The target is a bacterial toxin 44 domain-containing protein from Pseudomonas.

Target sequence: MANPITPPGVSVDENMATAFHKKNVLKAGSAFMYSWFYTQVRNRGPWDYKQISKEYEAFGNFHYGAVGIAAGFSEEVLLRAAGLAQTRAGTDKPEFGRWWGDAPFGDDPVDQYWIKKGISYARFRNY

Starting binder sequence: RIFRLYSSNPIVSEFFALFAIFFQNDDGFDDDDVDFFFDDLVKFLKSKNPNYTIVDSSLTKDDKSFTMFIELKKDDETARFFFELKR

Backbone model:
């Protein structure tokens, strides 16, 4: 169970390289990186892979974590932001806790698992 | 839209910046949602500064912005956090 099923024509490695390049080669500022990343991962954004098919939901979470690290965001922020988004979407449950509290920060534990796998992948790739 | 962040904790700073983008670009928060977020933000800051005591917290609302101020203190050390979120 190393990596989730990837949508055809999509490369997490290419998207990680794009994010890293904007941050570290083009020297994009923090405000730009926040806005750009949100634009990519938002509902119906270019990187919202569950909109293609529900089978890509695990990949979507993996990709969010991997590209988030490559973009220079911290693991804690990526995990908590996912929890805040889940809470705002109204799909949270009491057992998920709160974004400001303990894991899983208000997010579904399965989503958190895949985000963490993506983070680990990016770190393995030396991002 | 412009936000201002005065925080010595990089995690808190980074998270608030992402939240501001959510607020400004998704369905947005109404005034009540900002109240709930402010309460949670105070708890988050306290959790990141467990030996500090909250000595002040205020949320100011006007037609242009929300201004959030939190002050924590431990002995002679003071940590002040300012956040501004444009409507």
């Amino acid at each position: 169970m190393a990596n989730p099923i990837t949508p055809p024509g999509v490369s997490v490695d290419e998207n990680m390289a794009t994010a890293f390049h904007k941050k570290n080669v083009l020297k994009a500022g923090s405000a730009f990186m926040y806005s750009w990343f949100y634009t990519q991962v938002r509902n119906r954004g270019p990187w919202d892979y569950k909109q293609i098919s529900k089978e890509y939901e695990a990949f979507g979470n993996f990709h969010y974590g991997a590209v988030g690290i490559a973009a220079g965001f911290s693991e804690e922020v990526l995990l908590r932001a996912a929890g805040l988004a889940q809470t705002r979407a109204g799909t949270d449950k009491p057992e998920f806790g709160r974004w400001w509290g303990d894991a899983p920060f208000g997010d579904d534990p399965v989503d958190q698992y895949w985000i963490k796998k993506g983070i680990s992948y990016a770190r393995f790739r030396n991002y | 839209r412009i936000f201002r962040l005065y925080s010595s904790n990089p995690i808190v700073s980074e998270f608030f910046a992402l939240f501001a983008i959510f607020f400004q670009n998704d369905d947005g928060f109404d005034d009540d949602d900002v109240d709930f977020f402010f309460d949670d933000l105070v708890k988050f800051l306290k959790s990141k500064n467990p030996n500090y005591t909250i000595v002040d917290s205020s949320l100011t609302k006007d037609d242009k912005s929300f201004t959030m101020f939190i002050e924590l203190k431990k002995d002679d050390e003071t940590a002040r956090f300012f956040f501004e979120l444009k409507r």

All structures here are predicted, and each binding outcome is computed from them rather than measured.

The F44Y mutation is computed to be unfavorable relative to the starting design. Phe44, in the binder's second helix, lies against target Arg80, Trp99 and Trp100. Tyrosine keeps these contacts and adds a hydrogen bond to target Glu76, while binder Ile11 loses contact with target Val77. The new bond may not repay the cost of fitting a polar hydroxyl into this site. The starting design remains the running best.

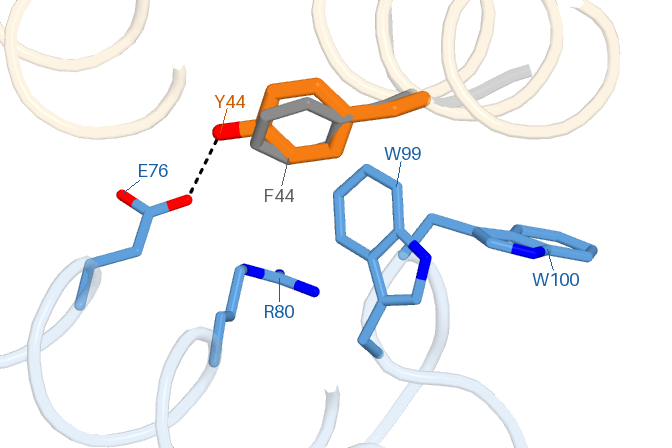
F44Y beside target Glu76, Arg80, Trp99 and Trp100, with the old side chain in gray, the new one in orange and target residues in blue. Dashes in these pictures mark polar contacts in a single prediction; the discussion ignores those that don't recur across predictions.

With F44A, predicted binding is much weaker. Alanine removes the ring that meets target Arg80, Trp99 and Trp100, and the mutant cannot be placed reliably on the target. A methyl group presumably offers too little surface to these large side chains.

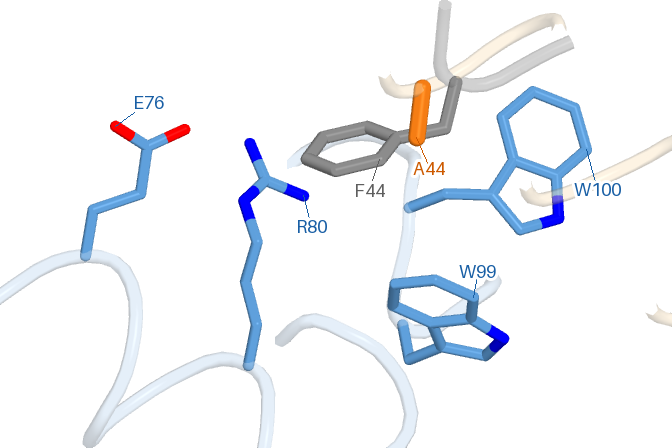
F44A with target Glu76, Arg80, Trp99 and Trp100.

D40N, one turn earlier in the same helix, is computed to be strongly unfavorable. Binder Asp40 rests against target Trp99 and Trp100 and hydrogen-bonds to the latter. Asparagine is nearly the same size but neutral, which suggests that the carboxylate matters, perhaps as a stronger hydrogen-bond acceptor. The mutant's binding position is too uncertain to confirm this.

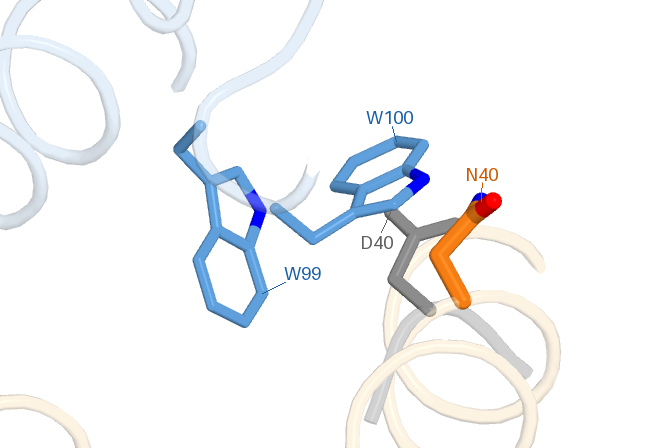
D40N next to target Trp99 and Trp100.

Predicted binding is also weaker for D40Q. Glutamine replaces the short acid beside the two target tryptophans with a longer, neutral amide. No dependable arrangement of the complex emerges, so disruption of the hydrogen bond to target Trp100 is only an inference.

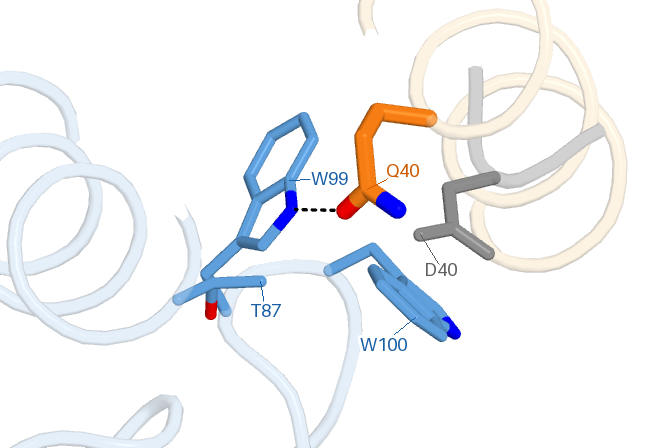
D40Q with target Thr87, Trp99 and Trp100.

The F29D mutant, altered in the loop between the binder's helices, has weaker predicted binding. Binder Phe29 leans on target Arg88, whereas aspartate finds no consistent partner despite its complementary charge. Elsewhere, binder Glu14 gains a hydrogen bond to target Ser74 and binder Phe22 reaches target Ala81, while binder Leu18 leaves target Tyr34. An aromatic face may suit the arginine better than an acid does from this position.

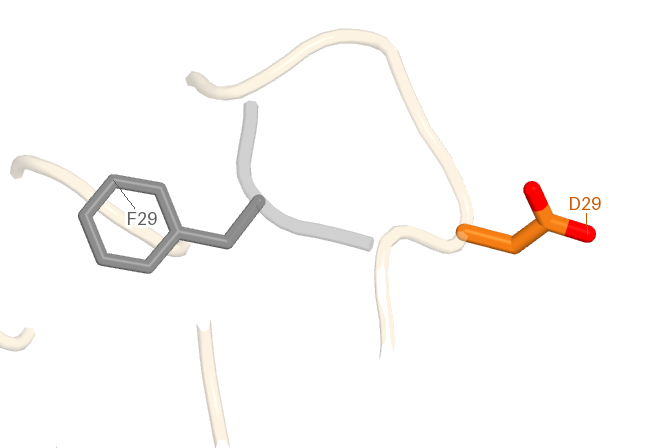
F29D, with the old binder superimposed on the new pose and no target residue near enough to draw.

D40V is computed to be highly unfavorable. The branched, nonpolar valine side chain cannot reproduce the hydrogen bond between binder Asp40 and target Trp100, and the mutant's placement is unresolved. Hydrophobicity alone seems insufficient here, even beside two tryptophans.

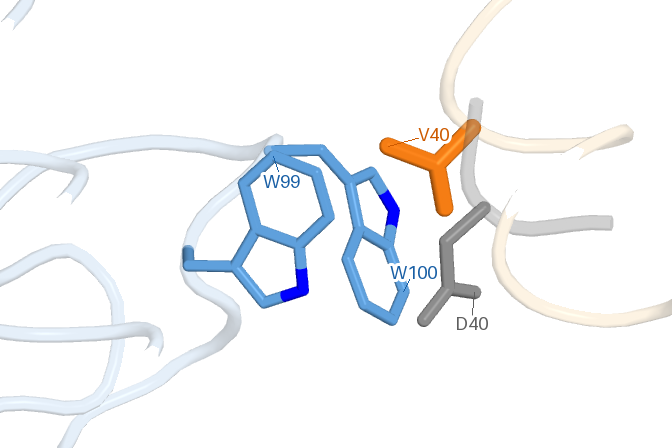
D40V alongside target Trp99 and Trp100.

In the binder's first helix, E14R gives weaker predicted binding. Glu14 contacts target Tyr34, Phe73 and Val77 and hydrogen-bonds to the backbone of target Ser74. Arginine is longer, oppositely charged and a donor rather than an acceptor, so it probably cannot keep that bond, although its own contacts cannot be assigned with confidence.

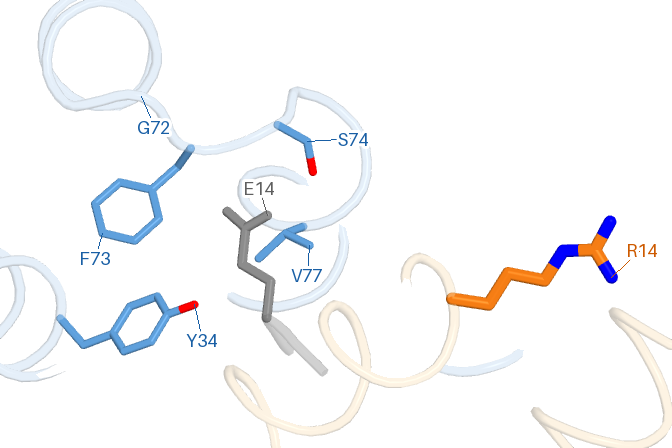
E14R overlaid on the earlier design's pose, with target Tyr34, Gly72, Phe73, Ser74 and Val77.

D33Q is computed to be unfavorable. Asp33, in the binder's second helix, forms a salt bridge with target Arg88, which the neutral glutamine only grazes. Loss of the charge pair is the likely cause.

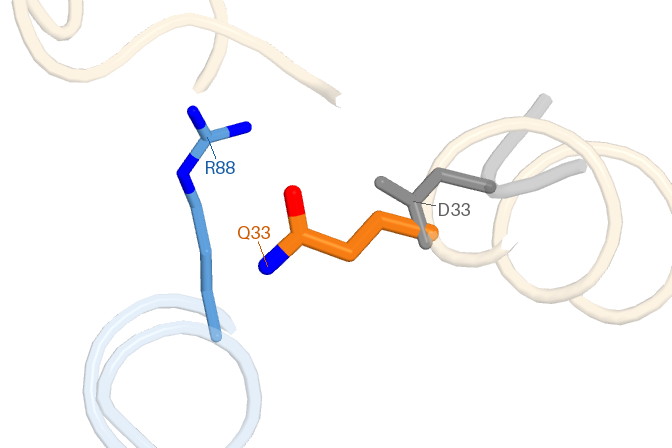
D33Q and target Arg88.

For N25G, predicted binding is weaker. Asn25 in the binder's first helix sits against target Tyr38, and glycine retains little of that contact. Binder Asp26 gains a salt bridge to target Arg42, but binder Ile11, Phe15 and Asp33 lose their respective contacts with target Val77, Leu84 and Arg88. Glycine may loosen the helix as well as remove useful surface.

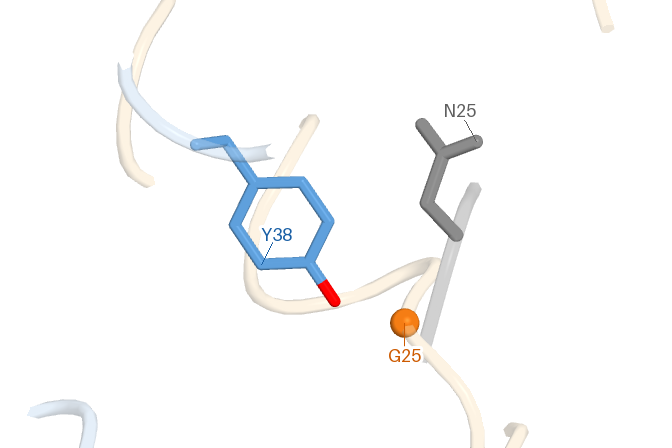
N25G beside target Tyr38.

I21A is computed to be strongly favorable. Ile21, in the binder's first helix, touches target Tyr34, Ser35 and Tyr38, and of these alanine keeps only Tyr34. However, new hydrogen bonds join binder Glu14 to target Ser74 and binder Asn25 to target Ser35. The small, helix-favoring alanine plausibly lets the helix settle against the target so that other side chains engage better. This mutant becomes the running best, and I21A is carried forward.

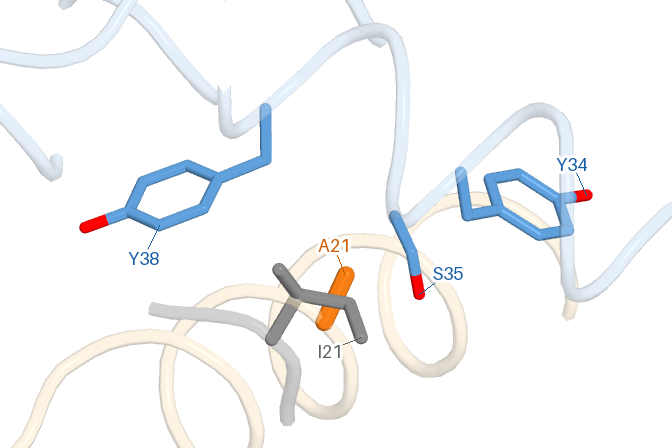
I21A facing target Tyr34, Ser35 and Tyr38.

On this background, F44L makes predicted binding much weaker. Like phenylalanine, leucine contacts target Arg80, Trp99 and Trp100, but the wider interface shifts. Binder Glu14 gains a hydrogen bond to target Tyr34, binder Leu18 meets target Ala81, and binder Asp26 pairs with target Arg88. Meanwhile, binder Glu14, Phe15 and Asp26 lose packing against target Phe73, Leu84 and Tyr38, respectively. Reaching the same neighbors apparently does not replace the broad, flat contact of an aromatic ring.

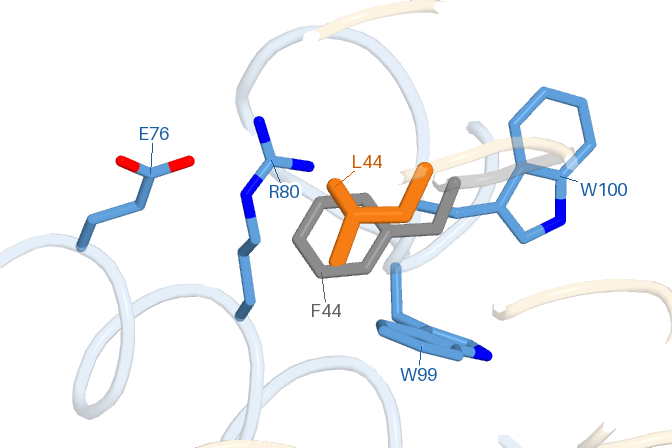
F44L among target Glu76, Arg80, Trp99 and Trp100.

The F22L mutation is computed to be unfavorable. In the running best, Phe22 of the first helix spans target Tyr38 and Leu84. Leucine retains only the tyrosine contact, probably because its shorter, branched side chain cannot reach both.

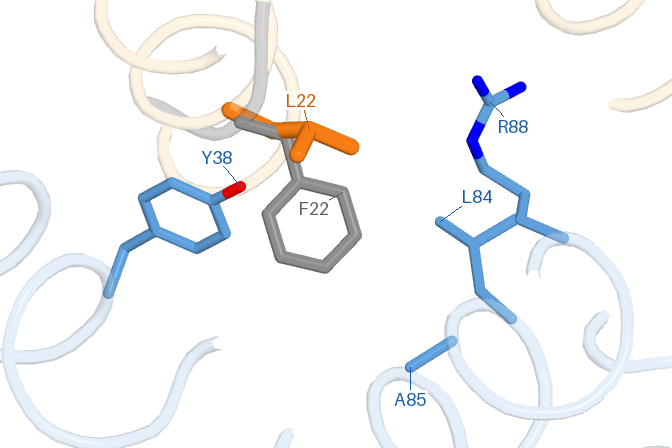
F22L with target Tyr38, Leu84, Ala85 and Arg88.

Predicted binding is far weaker with A21F. Binder Ala21 touches only target Tyr34, while phenylalanine also reaches target Ala31 and Ser35, and binder Asp26 gains a salt bridge to target Arg88. Yet binder Ile11 separates from target Val77, and binder Phe15 from target Ala81 and Leu84. Together with the isoleucine comparison, this suggests that bulk at position 21 keeps the helix from seating well.

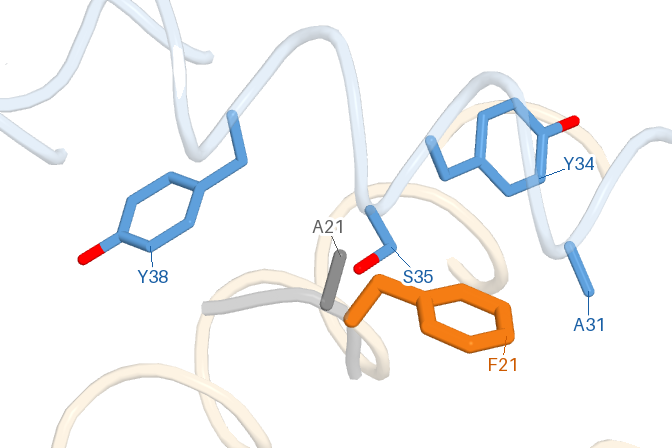
A21F near target Ala31, Tyr34, Ser35 and Tyr38.

F29E is computed to be markedly unfavorable. The binder loop loses the ring that rests on target Arg88, and the mutant has no well-defined binding mode. Glutamate reaches farther than aspartate, but neither acid substitutes for phenylalanine. The ring may help shape the loop, or added negative charge may be poorly tolerated among the binder's nearby aspartates.

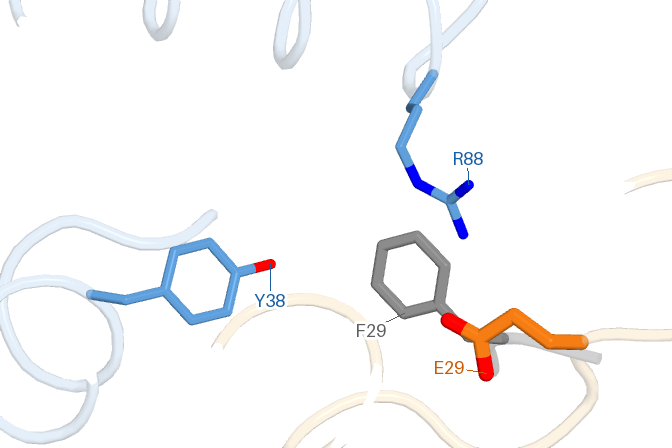
F29E with target Tyr38 and Arg88.

F44W leaves predicted binding essentially unchanged. Tryptophan preserves the contacts with target Arg80, Trp99 and Trp100, although binder Ile11 no longer meets target Val77. The result fits a preference for a large aromatic side chain without tyrosine's hydroxyl. The running best keeps Phe44.

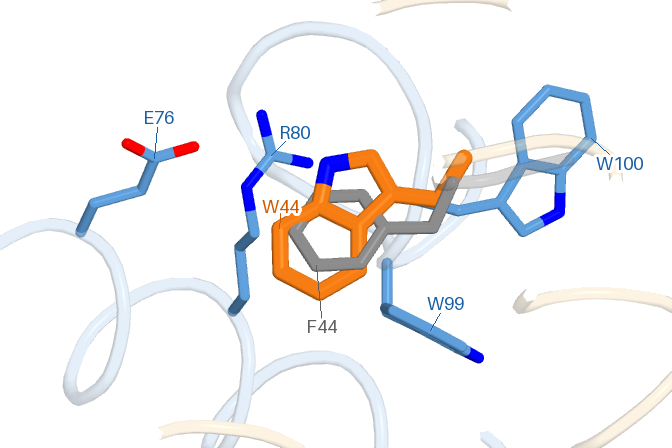
F44W beside target Glu76, Arg80, Trp99 and Trp100.

The N25Q mutant has much weaker predicted binding. In the running best, Asn25 hydrogen-bonds to target Ser35 and lies against target Tyr38 and Thr39, whereas glutamine keeps only the tyrosine contact. Binder Asp26 also loses its hydrogen bond and packing with target Tyr38, and the backbone of binder Gly28 loses a hydrogen bond to target Arg88. The extra methylene probably misplaces the amide and disturbs the adjoining loop.

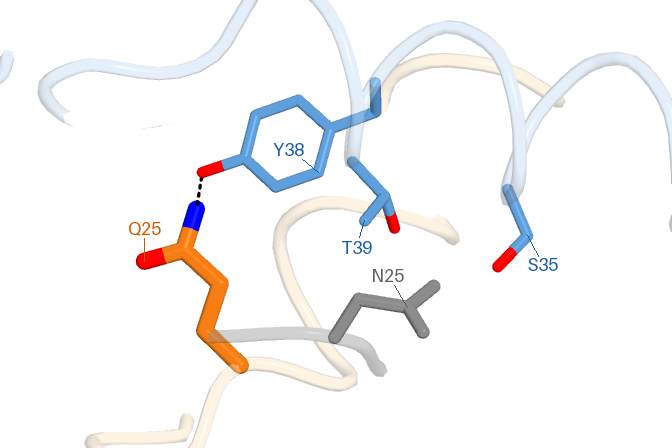
N25Q with target Ser35, Tyr38 and Thr39.

F22M is computed to be favorable. Methionine contacts target Tyr38 and Leu84 just as phenylalanine does, so the contacts alone do not explain the gain. Its flexible, unbranched chain may fit more comfortably while keeping the reach that leucine lacks. The running best now carries I21A/F22M.

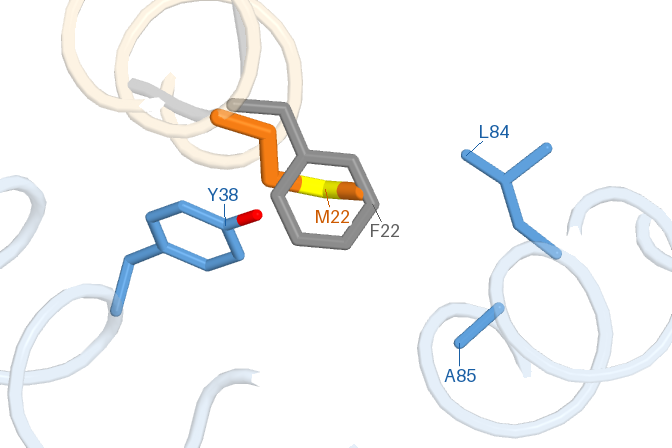
F22M next to target Tyr38, Leu84 and Ala85.

Adding D40G makes predicted binding far weaker. In the running best, Asp40 contacts target Trp99 and Trp100, with its hydrogen bond now directed to Trp99, while glycine scarcely reaches either. Binder Phe15 also loses target Ala81 and Leu84. New contacts from binder Glu14, Leu18 and Asp26 to target Tyr34, Ala81 and Arg88, respectively, do not compensate. This again points to a need for a short carboxylate, and glycine may also destabilize the helix.

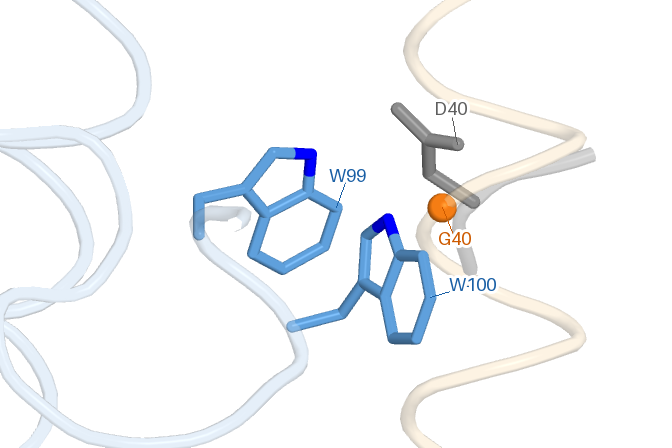
D40G with target Trp99 and Trp100.

F69L, in the binder's second strand, is computed to be unfavorable. Neither residue makes a lasting contact with the target, so the interface offers no direct explanation. The smaller side chain may alter the packing that supports the binder's helices.

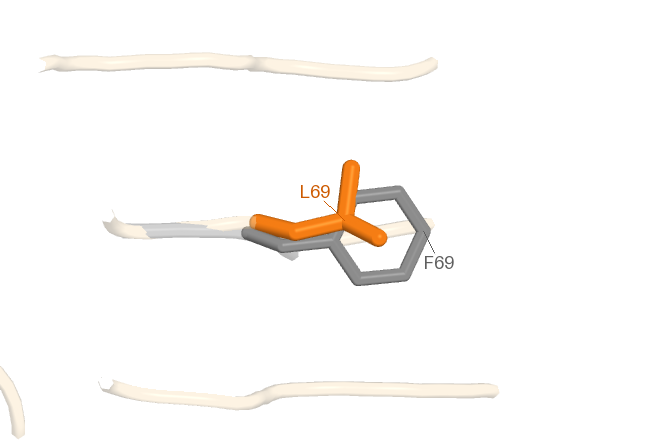
F69L, with no target residue close enough to show.

The best design overall is the I21A/F22M mutant, which has much stronger predicted binding than the starting design and a confidently modelled interface.

Final binder sequence: RIFRLYSSNPIVSEFFALFAAMFQNDDGFDDDDVDFFFDDLVKFLKSKNPNYTIVDSSLTKDDKSFTMFIELKKDDETARFFFELKR

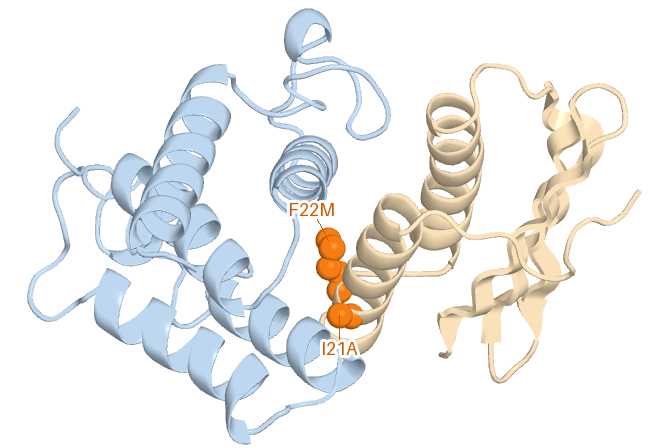
The whole final complex, with the target in pale blue, the binder in pale orange and the side chains that differ from the start as orange spheres.

Against this target, the predictions favor two binder helices and their connecting loop. In the first helix, nonpolar Ile11, Phe15 and Leu18 together cover target Tyr34, Val77, Ala81 and Leu84, although these binder positions are not varied here. Position 14 favors glutamate over arginine near target Ser74. Position 21 favors a small alanine against target Tyr34, position 22 a methionine that spans target Tyr38 and Leu84, and position 25 an asparagine that hydrogen-bonds to target Ser35.

In the loop and second helix, the predictions favor aromatic Phe29 and acidic Asp33 at target Arg88. Target Trp99 and Trp100 are best matched by aspartate at binder position 40 and phenylalanine or tryptophan at 44. Away from the interface, binder position 69 favors phenylalanine over leucine.

The predictions argue against bulk at binder position 21, leucine at 22, glycine or a longer amide at 25, acids at 29, neutral replacements at 33 or 40, and tyrosine or nonaromatic residues at 44. They appear to reward the fit of the whole binding face more than added contacts at any one side chain.